# Designing a minibinder against a Megalocytivirus KaiB domain-containing protein

The target is a KaiB domain-containing protein from Megalocytivirus, or possibly one domain of it: MCDRMYAILYCSAESQHCDRLLQRLSDDAAALVGITVVNVDSADTRLWLQKTRPTVTAVPTLEICYFDGAIDIHVGLDPVCSFLGI

The starting binder has 93 residues: SDEPQSSFLKQIISNHFSNLQLELKLKILEGASEEEIEKVIDERLDYYADVLIHMAKEYDVDIDIILKYFFEVWAENPEYYEEVKKKVKERLQ

Predicted structure:
């Protein structure tokens, strides 16, 4: 059994793909359990993420952190929905 | 400034560390023994300690800064903060 520590969904209010993703999640609220949604629109947040998570270059992106140190990244509307089963 | 870092990391802490008090209240109403209550508390605080240590490593942030963020999110539970801080320091020795 894979122990997920936490998951982060990076979103932007300016992204149609993020709007569609969040709409699907509102239709299936169970899929959001254990996910922290982070809006990346402010300049300060973008600069900090460039320093700490340079691999996050697009939205939506789902990042899953596991207790064994593994990190899974799903980039784009279709890969994120496929992982979440939505 | 540290505002983007603190806002980001506090969101993770808040989202994943909530509801211990509610869980304990429900266990008490269900008739849980003192031993069962202490086990739930200890297991949850162990989990918090593990996540905080992982966050410090993952984001390359001093553990004392992570503990400060944890305290700020959980200011209403100072006794649990001290126990989590103790568990963190023990793991890092």
């Amino acid at each position: 059994m894979c122990d997920r520590m936490y998951a982060i969904l990076y979103c932007s209010a300016e992204s149609q793909h993020c709007d569609r993703l969040l709409q699907r999640l509102s239709d299936d609220a169970a899929a959001l359990v254990g996910i922290t949604v982070v809006n990346v629109d402010s300049a300060d947040t973008r600069l900090w993420l460039q320093k700490t998570r340079p691999t996050v270059t697009a939205v939506p992106t789902l990042e899953i952190c596991y207790f064994d140190g593994a990190i899974d990244i799903h980039v784009g509307l279709d890969p994120v929905c496929s992982f979440l089963g939505i | 400034s540290d505002e983007p870092q603190s806002s980001f990391l506090k969101q993770i802490i808040s989202n994943h560390f909530s509801n211990l008090q509610l869980e304990l209240k429900l266990k008490i109403l269900e008739g849980a023994s003192e031993e069962e209550i202490e086990k739930v508390i200890d297991e949850r605080l162990d989990y918090y300690a593990d996540v905080l240590i992982h966050m410090a490593k993952e984001y390359d942030v001093d553990i004392d800064i992570i503990l400060k963020y944890f305290f700020e999110v959980w200011a209403e539970n100072p006794e649990y903060y001290e126990e989590v801080k103790k568990k963190v320091k023990e793991r890092l020795q």

The site combines target strands, carrying Met5, Tyr6, Ile8, Tyr10 and Thr36 to Asn39, with helices carrying Val33, Thr45, Trp48 and Leu49, and loops carrying Arg53 and Phe67. All structures and binding effects here are computed, not measured. Residues belong to the binder unless marked as the target's. Each candidate is made from and compared with the parent sequence, the best design so far, which changes only where stated.

1. What does p.Asn15His/p.His16Tyr do in helix 1, when the starting binder has no reliable placement on the target? Computed binding stays about level. With larger rings at both positions, the binder still finds no definite seat.

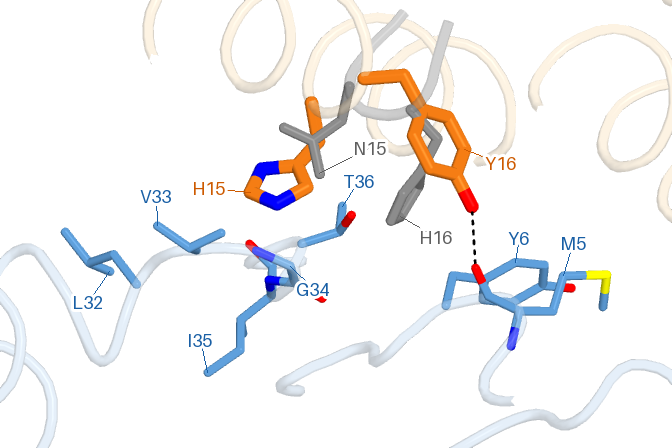
Substitutions p.Asn15His/p.His16Tyr with target Met5, Tyr6 and Leu32 to Thr36; old side chains are gray, new ones orange and target residues blue. Dashes in these pictures mark polar contacts in a single prediction; the text follows the consensus of the predictions, so the two can differ.

2. How about p.Pro4Tyr/p.Tyr59Val, which adds an aromatic ring to helix 1 and removes one from helix 2? This candidate comes out behind in the prediction. Neither design docks convincingly, so contacts cannot tell us why.

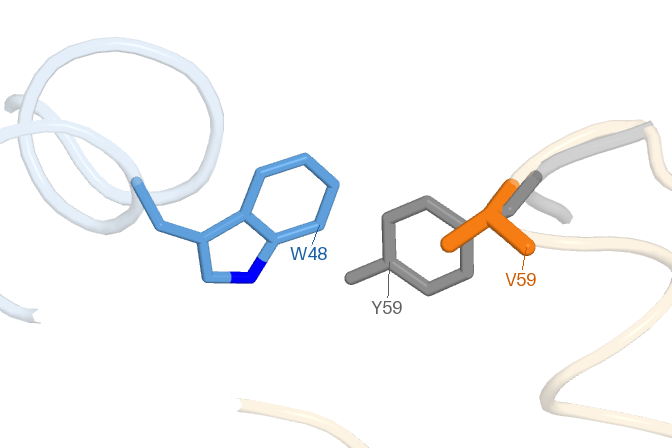
Substitution p.Tyr59Val with target Trp48, the old binder laid onto the new pose.

3. What if p.Asn15Asp/p.Tyr59Lys puts a charge on each of those helices? Computed binding goes down. The placement remains uncertain, and neither charge can be blamed separately.

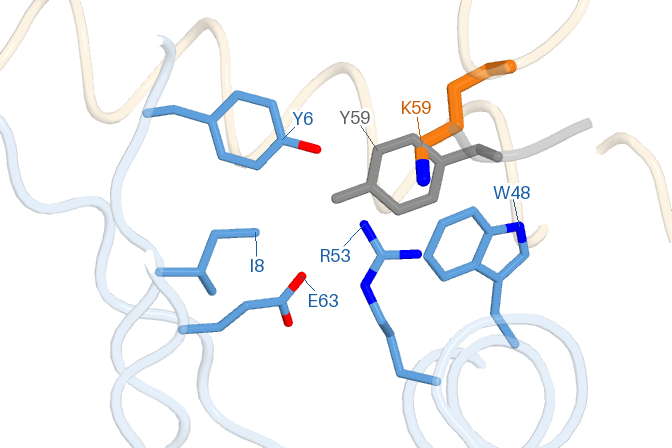
Substitution p.Tyr59Lys with target Tyr6, Ile8, Trp48, Arg53 and Glu63.

4. What follows from p.Tyr47Arg, trading a ring in helix 2 for a long, positive side chain? It is predicted to boost binding and enters the parent sequence. The binder now has a credible pose, in which Arg47 forms a salt bridge with target Asp3 and lies against target Phe67. Arginine may suit this spot by offering both charge and a flat packing surface.

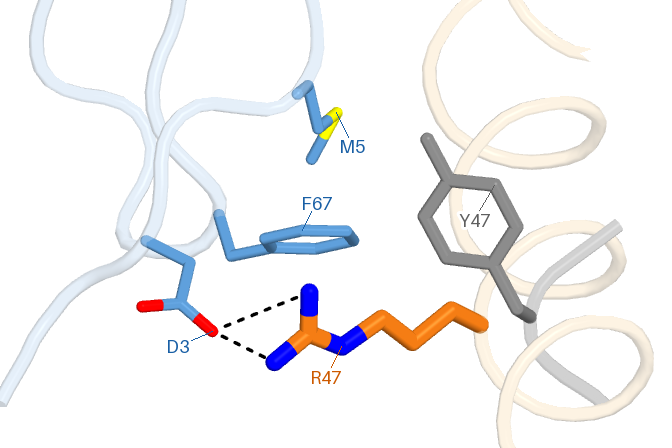
Substitution p.Tyr47Arg with target Asp3, Met5 and Phe67.

5. Asn15 touches target Gly34 and hydrogen-bonds to the backbone of target Ile35. What happens when it and Arg47 turn aromatic in p.Asn15Tyr/p.Arg47Trp? Computed binding goes down sharply, and the pose becomes uncertain again. Lost polar contacts or added bulk at either position could be responsible.

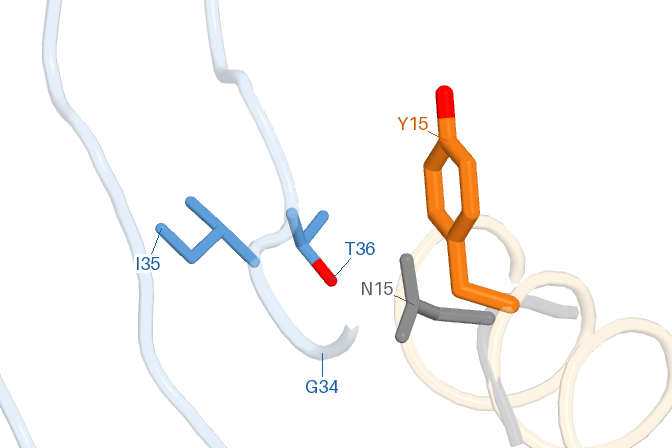
Substitution p.Asn15Tyr with target Gly34, Ile35 and Thr36, the variant laid onto the earlier pose.

6. Phe8, in helix 1, sits among target Ile8, Tyr10, Val38, Trp48 and Leu49. What would you expect of p.Phe8Ala? It comes out far behind in the prediction, with no dependable pose. A methyl group presumably cannot fill the hydrophobic pocket that the ring occupies.

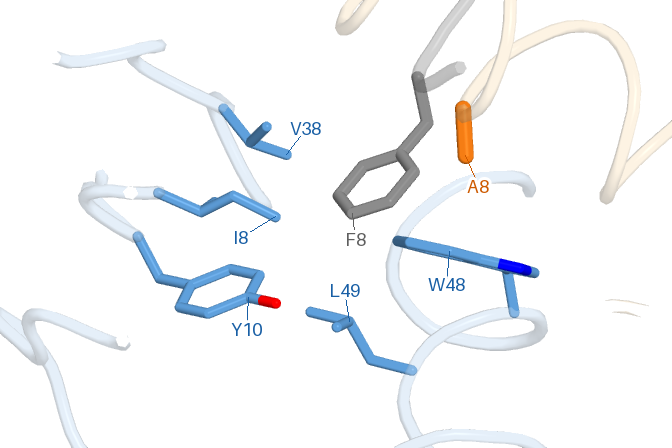
Substitution p.Phe8Ala with target Ile8, Tyr10, Val38, Trp48 and Leu49.

7. Ser7 has no lasting partner, while Asn15 meets target Gly34 and Ile35. How does shrinking both, with p.Ser7Ala/p.Asn15Ser, fare? The pair is predicted to diminish binding. Ala7 stays free, Ser15 touches target Thr36 and Tyr59 gains target Thr52. However, Phe8 loses target Ile8 and Tyr10, and Ile12 loses target Tyr6, so looser packing may contribute.

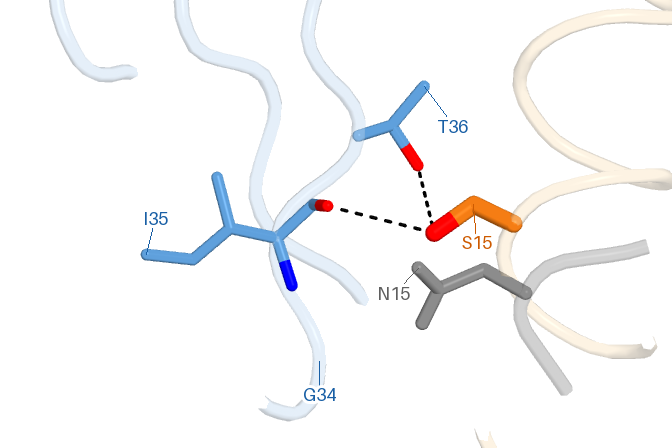
Substitution p.Asn15Ser with target Gly34, Ile35 and Thr36.

8. Pro4 rests on target Asp44 and Trp48, and His16 hydrogen-bonds to the backbone of target Met5. What does p.Pro4Ile/p.His16Ser bring? The prediction is roughly a tie. Ile4 keeps proline's partners, Ser16 only grazes the target, and Asn15 moves its hydrogen bond to target Thr36. The histidine's bond seems dispensable in this combination.

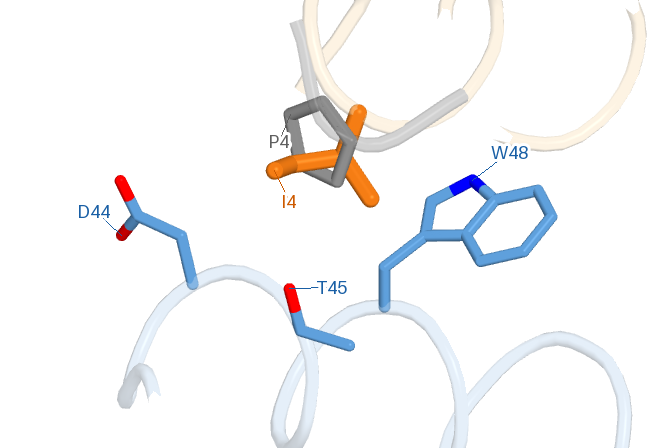
Substitution p.Pro4Ile with target Asp44, Thr45 and Trp48.

9. In helix 2, Asp50 touches target Phe67, while Tyr59 lies against target Trp48 and Arg53, hydrogen-bonding to the latter. Where does p.Asp50Phe/p.Tyr59Ser lead? Computed binding goes down. Phe50 adds target Met5, but Ser59 keeps only target Trp48, and Pro4 loses its contacts. Thinner packing around that tryptophan may outweigh the gains, though neither substitution is tested alone.

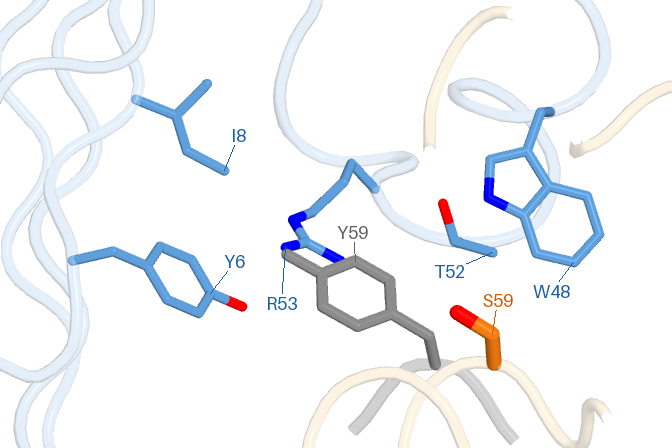
Substitution p.Tyr59Ser with target Tyr6, Ile8, Trp48, Thr52 and Arg53.

10. Gln5 in helix 1 meets target Trp48, and Met55 in helix 2 meets target Tyr6. What if p.Gln5Phe/p.Met55Trp offers each ring an aromatic partner? This is predicted to diminish binding. Both contacts persist, but the binder shifts and Phe8 loses target Ile8 and Tyr10. The extra bulk may be hard to accommodate.

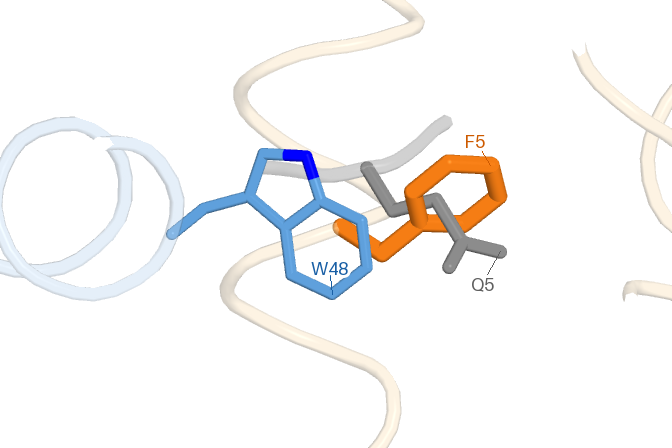
Substitution p.Gln5Phe with target Trp48.

11. Arg44, in helix 2, makes no consistent contact with the target. Does p.Arg44Tyr matter? It comes out behind in the prediction. Tyr44 has no partner either, while Asn15 loses target Gly34 and His16 loses its backbone bond. The effect looks indirect, perhaps through charge or helix packing.

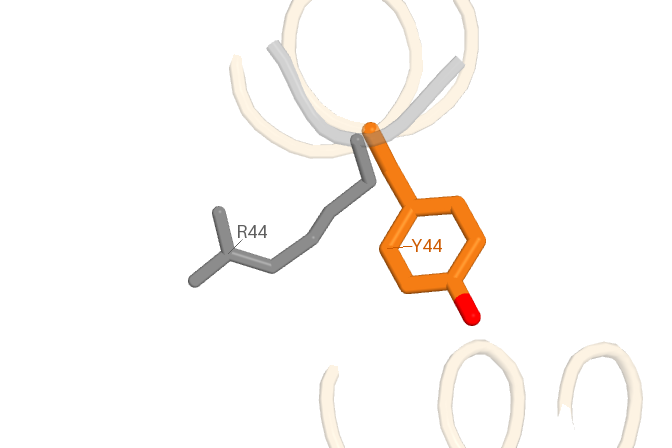
Substitution p.Arg44Tyr, with no target residue near enough to draw.

12. Phe8 occupies its pocket, and neighbouring Leu9 has no stable target contact. What do you make of p.Phe8Tyr/p.Leu9Phe? Computed binding goes up greatly, and both substitutions join the parent sequence. Tyr8 hydrogen-bonds to target Tyr10 and keeps most of the pocket contacts, while Phe9 reaches target Trp48. The binder shifts, bringing Ser7 to target Thr45 and Gln11 to target Val38, as Ile12 leaves target Tyr6 and Ile8. Either new ring, or both, could drive the gain.

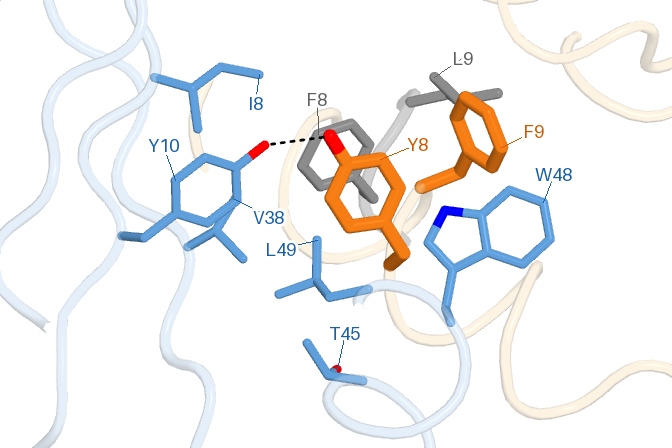
Substitutions p.Phe8Tyr/p.Leu9Phe with target Ile8, Tyr10, Val38, Thr45, Trp48 and Leu49.

13. Arg47 now rests on target Phe67 without its salt bridge. What does the reversal p.Arg47Tyr do? It is predicted to diminish binding. The pose moves, and Tyr47 keeps target Phe67 while hydrogen-bonding to the backbone of target Arg4 and Met5. Those local contacts do not explain the loss, but the repeated preference for arginine suggests that its charge helps.

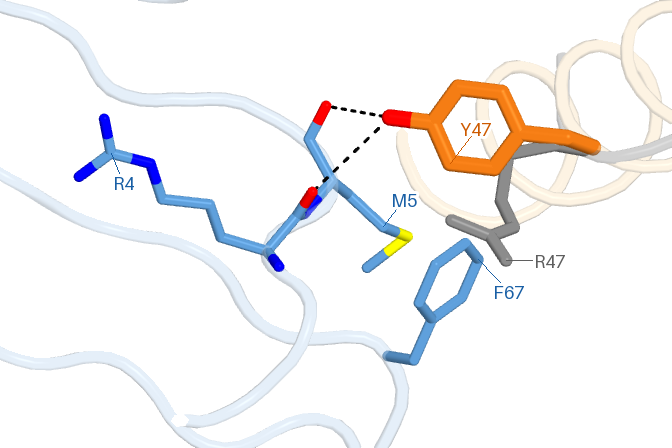
Substitution p.Arg47Tyr with target Arg4, Met5 and Phe67, the old binder laid onto the new pose.

14. Leu26, far along helix 1, touches target Ala29. How does the more flexible side chain of p.Leu26Met fare? Computed binding is essentially unchanged. Met26 holds no regular contact, and the binder shifts, returning Ile12 to target Tyr6 and Ile8 while Ser7 loses its bond. The leucine's contact may be minor, or the exchanges may cancel.

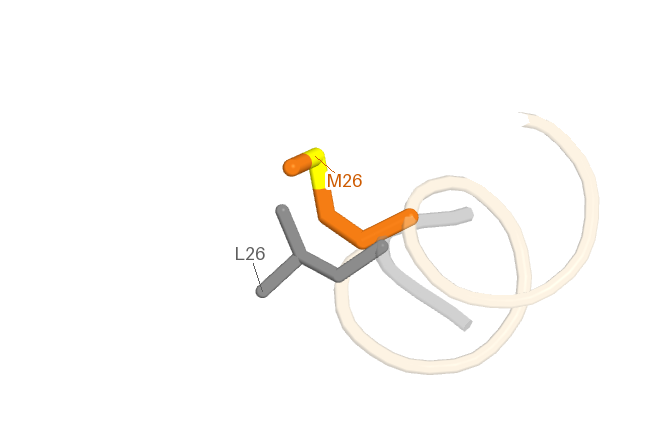
Substitution p.Leu26Met, the old binder laid onto the new pose, with no target residue near enough to draw.

15. Gln11, in helix 1, lies against target Val38 and Asn39, hydrogen-bonding to the latter's backbone and to target Thr45. What comes of p.Gln11Val? The candidate falls far behind in the prediction. In a shifted pose, Val11 touches only target Thr36. Valine lacks both glutamine's reach and its amide, which probably link the target's strand and helix.

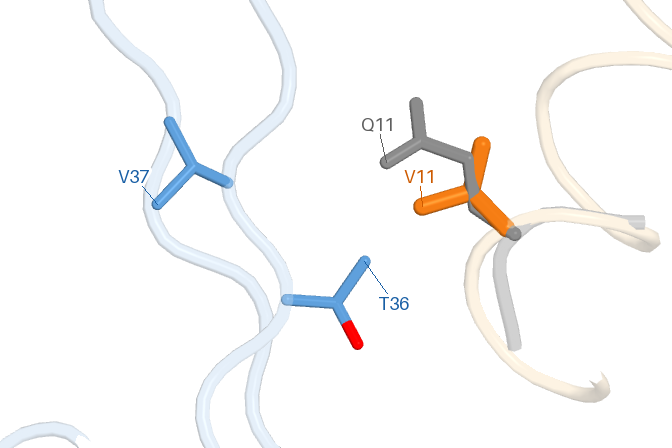
Substitution p.Gln11Val with target Thr36 and Val37, the old binder laid onto the new pose.

16. Tyr59 contacts target Trp48, Thr52 and Arg53, with a hydrogen bond to the arginine, while Lys68 in helix 3 has no regular partner. What about p.Tyr59Leu/p.Lys68Glu? It comes out ahead in the prediction and becomes the parent sequence. Leu59 keeps target Trp48 and Thr52, Val61 joins in against that tryptophan, and Glu68 stays free. Leucine may fit this surface more snugly, although the charge reversal could also contribute.

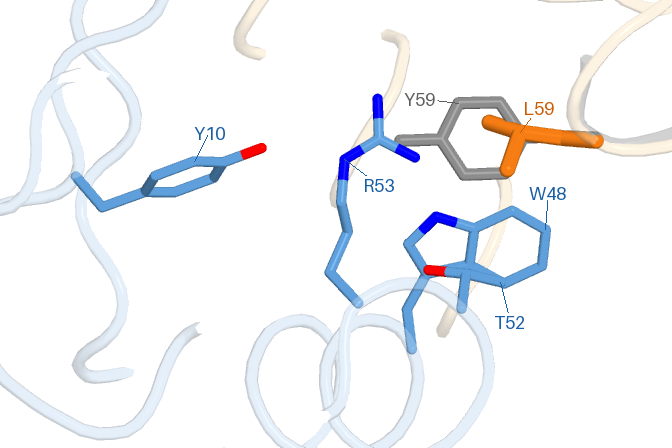
Substitution p.Tyr59Leu with target Tyr10, Trp48, Thr52 and Arg53.

17. Ser7 hydrogen-bonds to target Thr45, and Met55 now only brushes target Tyr6, Ile8 and Arg53. What is the effect of p.Ser7Ala/p.Met55Gln? Computed binding holds about steady. Both new side chains merely skim the target, the hydrogen bonds from positions 7 and 8 disappear, and Ile12 gains target Ile8. Neither bond appears essential here.

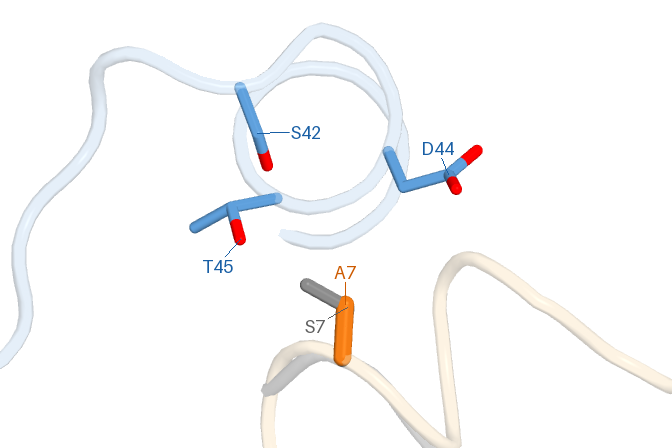
Substitution p.Ser7Ala with target Ser42, Asp44 and Thr45.

18. With Ser7 bonded to target Thr45 and Arg44 just grazing target Val33, how does p.Ser7Ala/p.Arg44Tyr turn out? Computed binding goes down steeply. Ala7 makes only faint contact, Tyr44 has no lasting partner, and Arg47 leaves target Phe67, although His16 gains a bond to target Thr36. Candidates 11 and 17 cast suspicion on the loss of Arg44, but the size of the drop may depend on both substitutions.

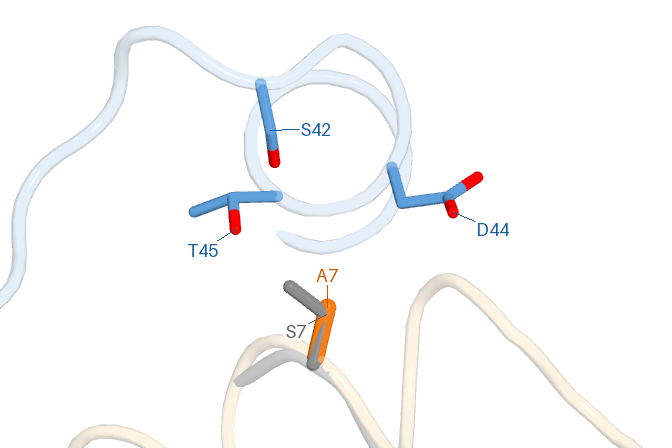
Substitution p.Ser7Ala with target Ser42, Asp44 and Thr45.

The best design is candidate 16, which carries p.Phe8Tyr/p.Leu9Phe/p.Tyr47Arg/p.Tyr59Leu/p.Lys68Glu and comes out far ahead of the start in the prediction, with a confidently modelled interface: SDEPQSSYFKQIISNHFSNLQLELKLKILEGASEEEIEKVIDERLDRYADVLIHMAKELDVDIDIILEYFFEVWAENPEYYEEVKKKVKERLQ

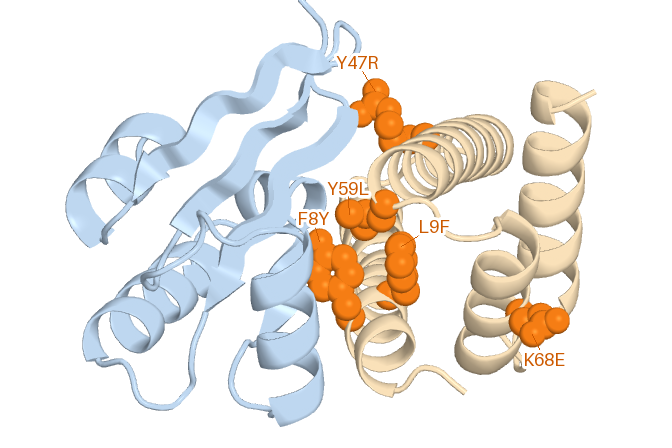
The final complex, with the target pale blue, the binder pale orange and side chains that differ from the start as orange spheres.

So what does this target want from a binder? The predictions favor an aromatic ring at position 8, seated among target Tyr10, Val38, Trp48 and Leu49, and a long hydrogen-bonding side chain, glutamine, at position 11. They favor a design that surrounds target Trp48 with nonpolar side chains, including Phe9 and Leu59, though each of those arrives with a second substitution. They also prefer arginine to tyrosine at both 47, beside target Phe67, and 44, which scarcely meets the target. Asn15, Asn19, Leu22, Val51, His54 and Glu58 extend the modelled interface, with their individual worth untested.

Positions 4, 7, 16, 26 and 55 tolerate certain changes. The predictions argue against trimming position 8 or 11, replacing either arginine with tyrosine, or adding aromatic bulk at 5 and 55 together.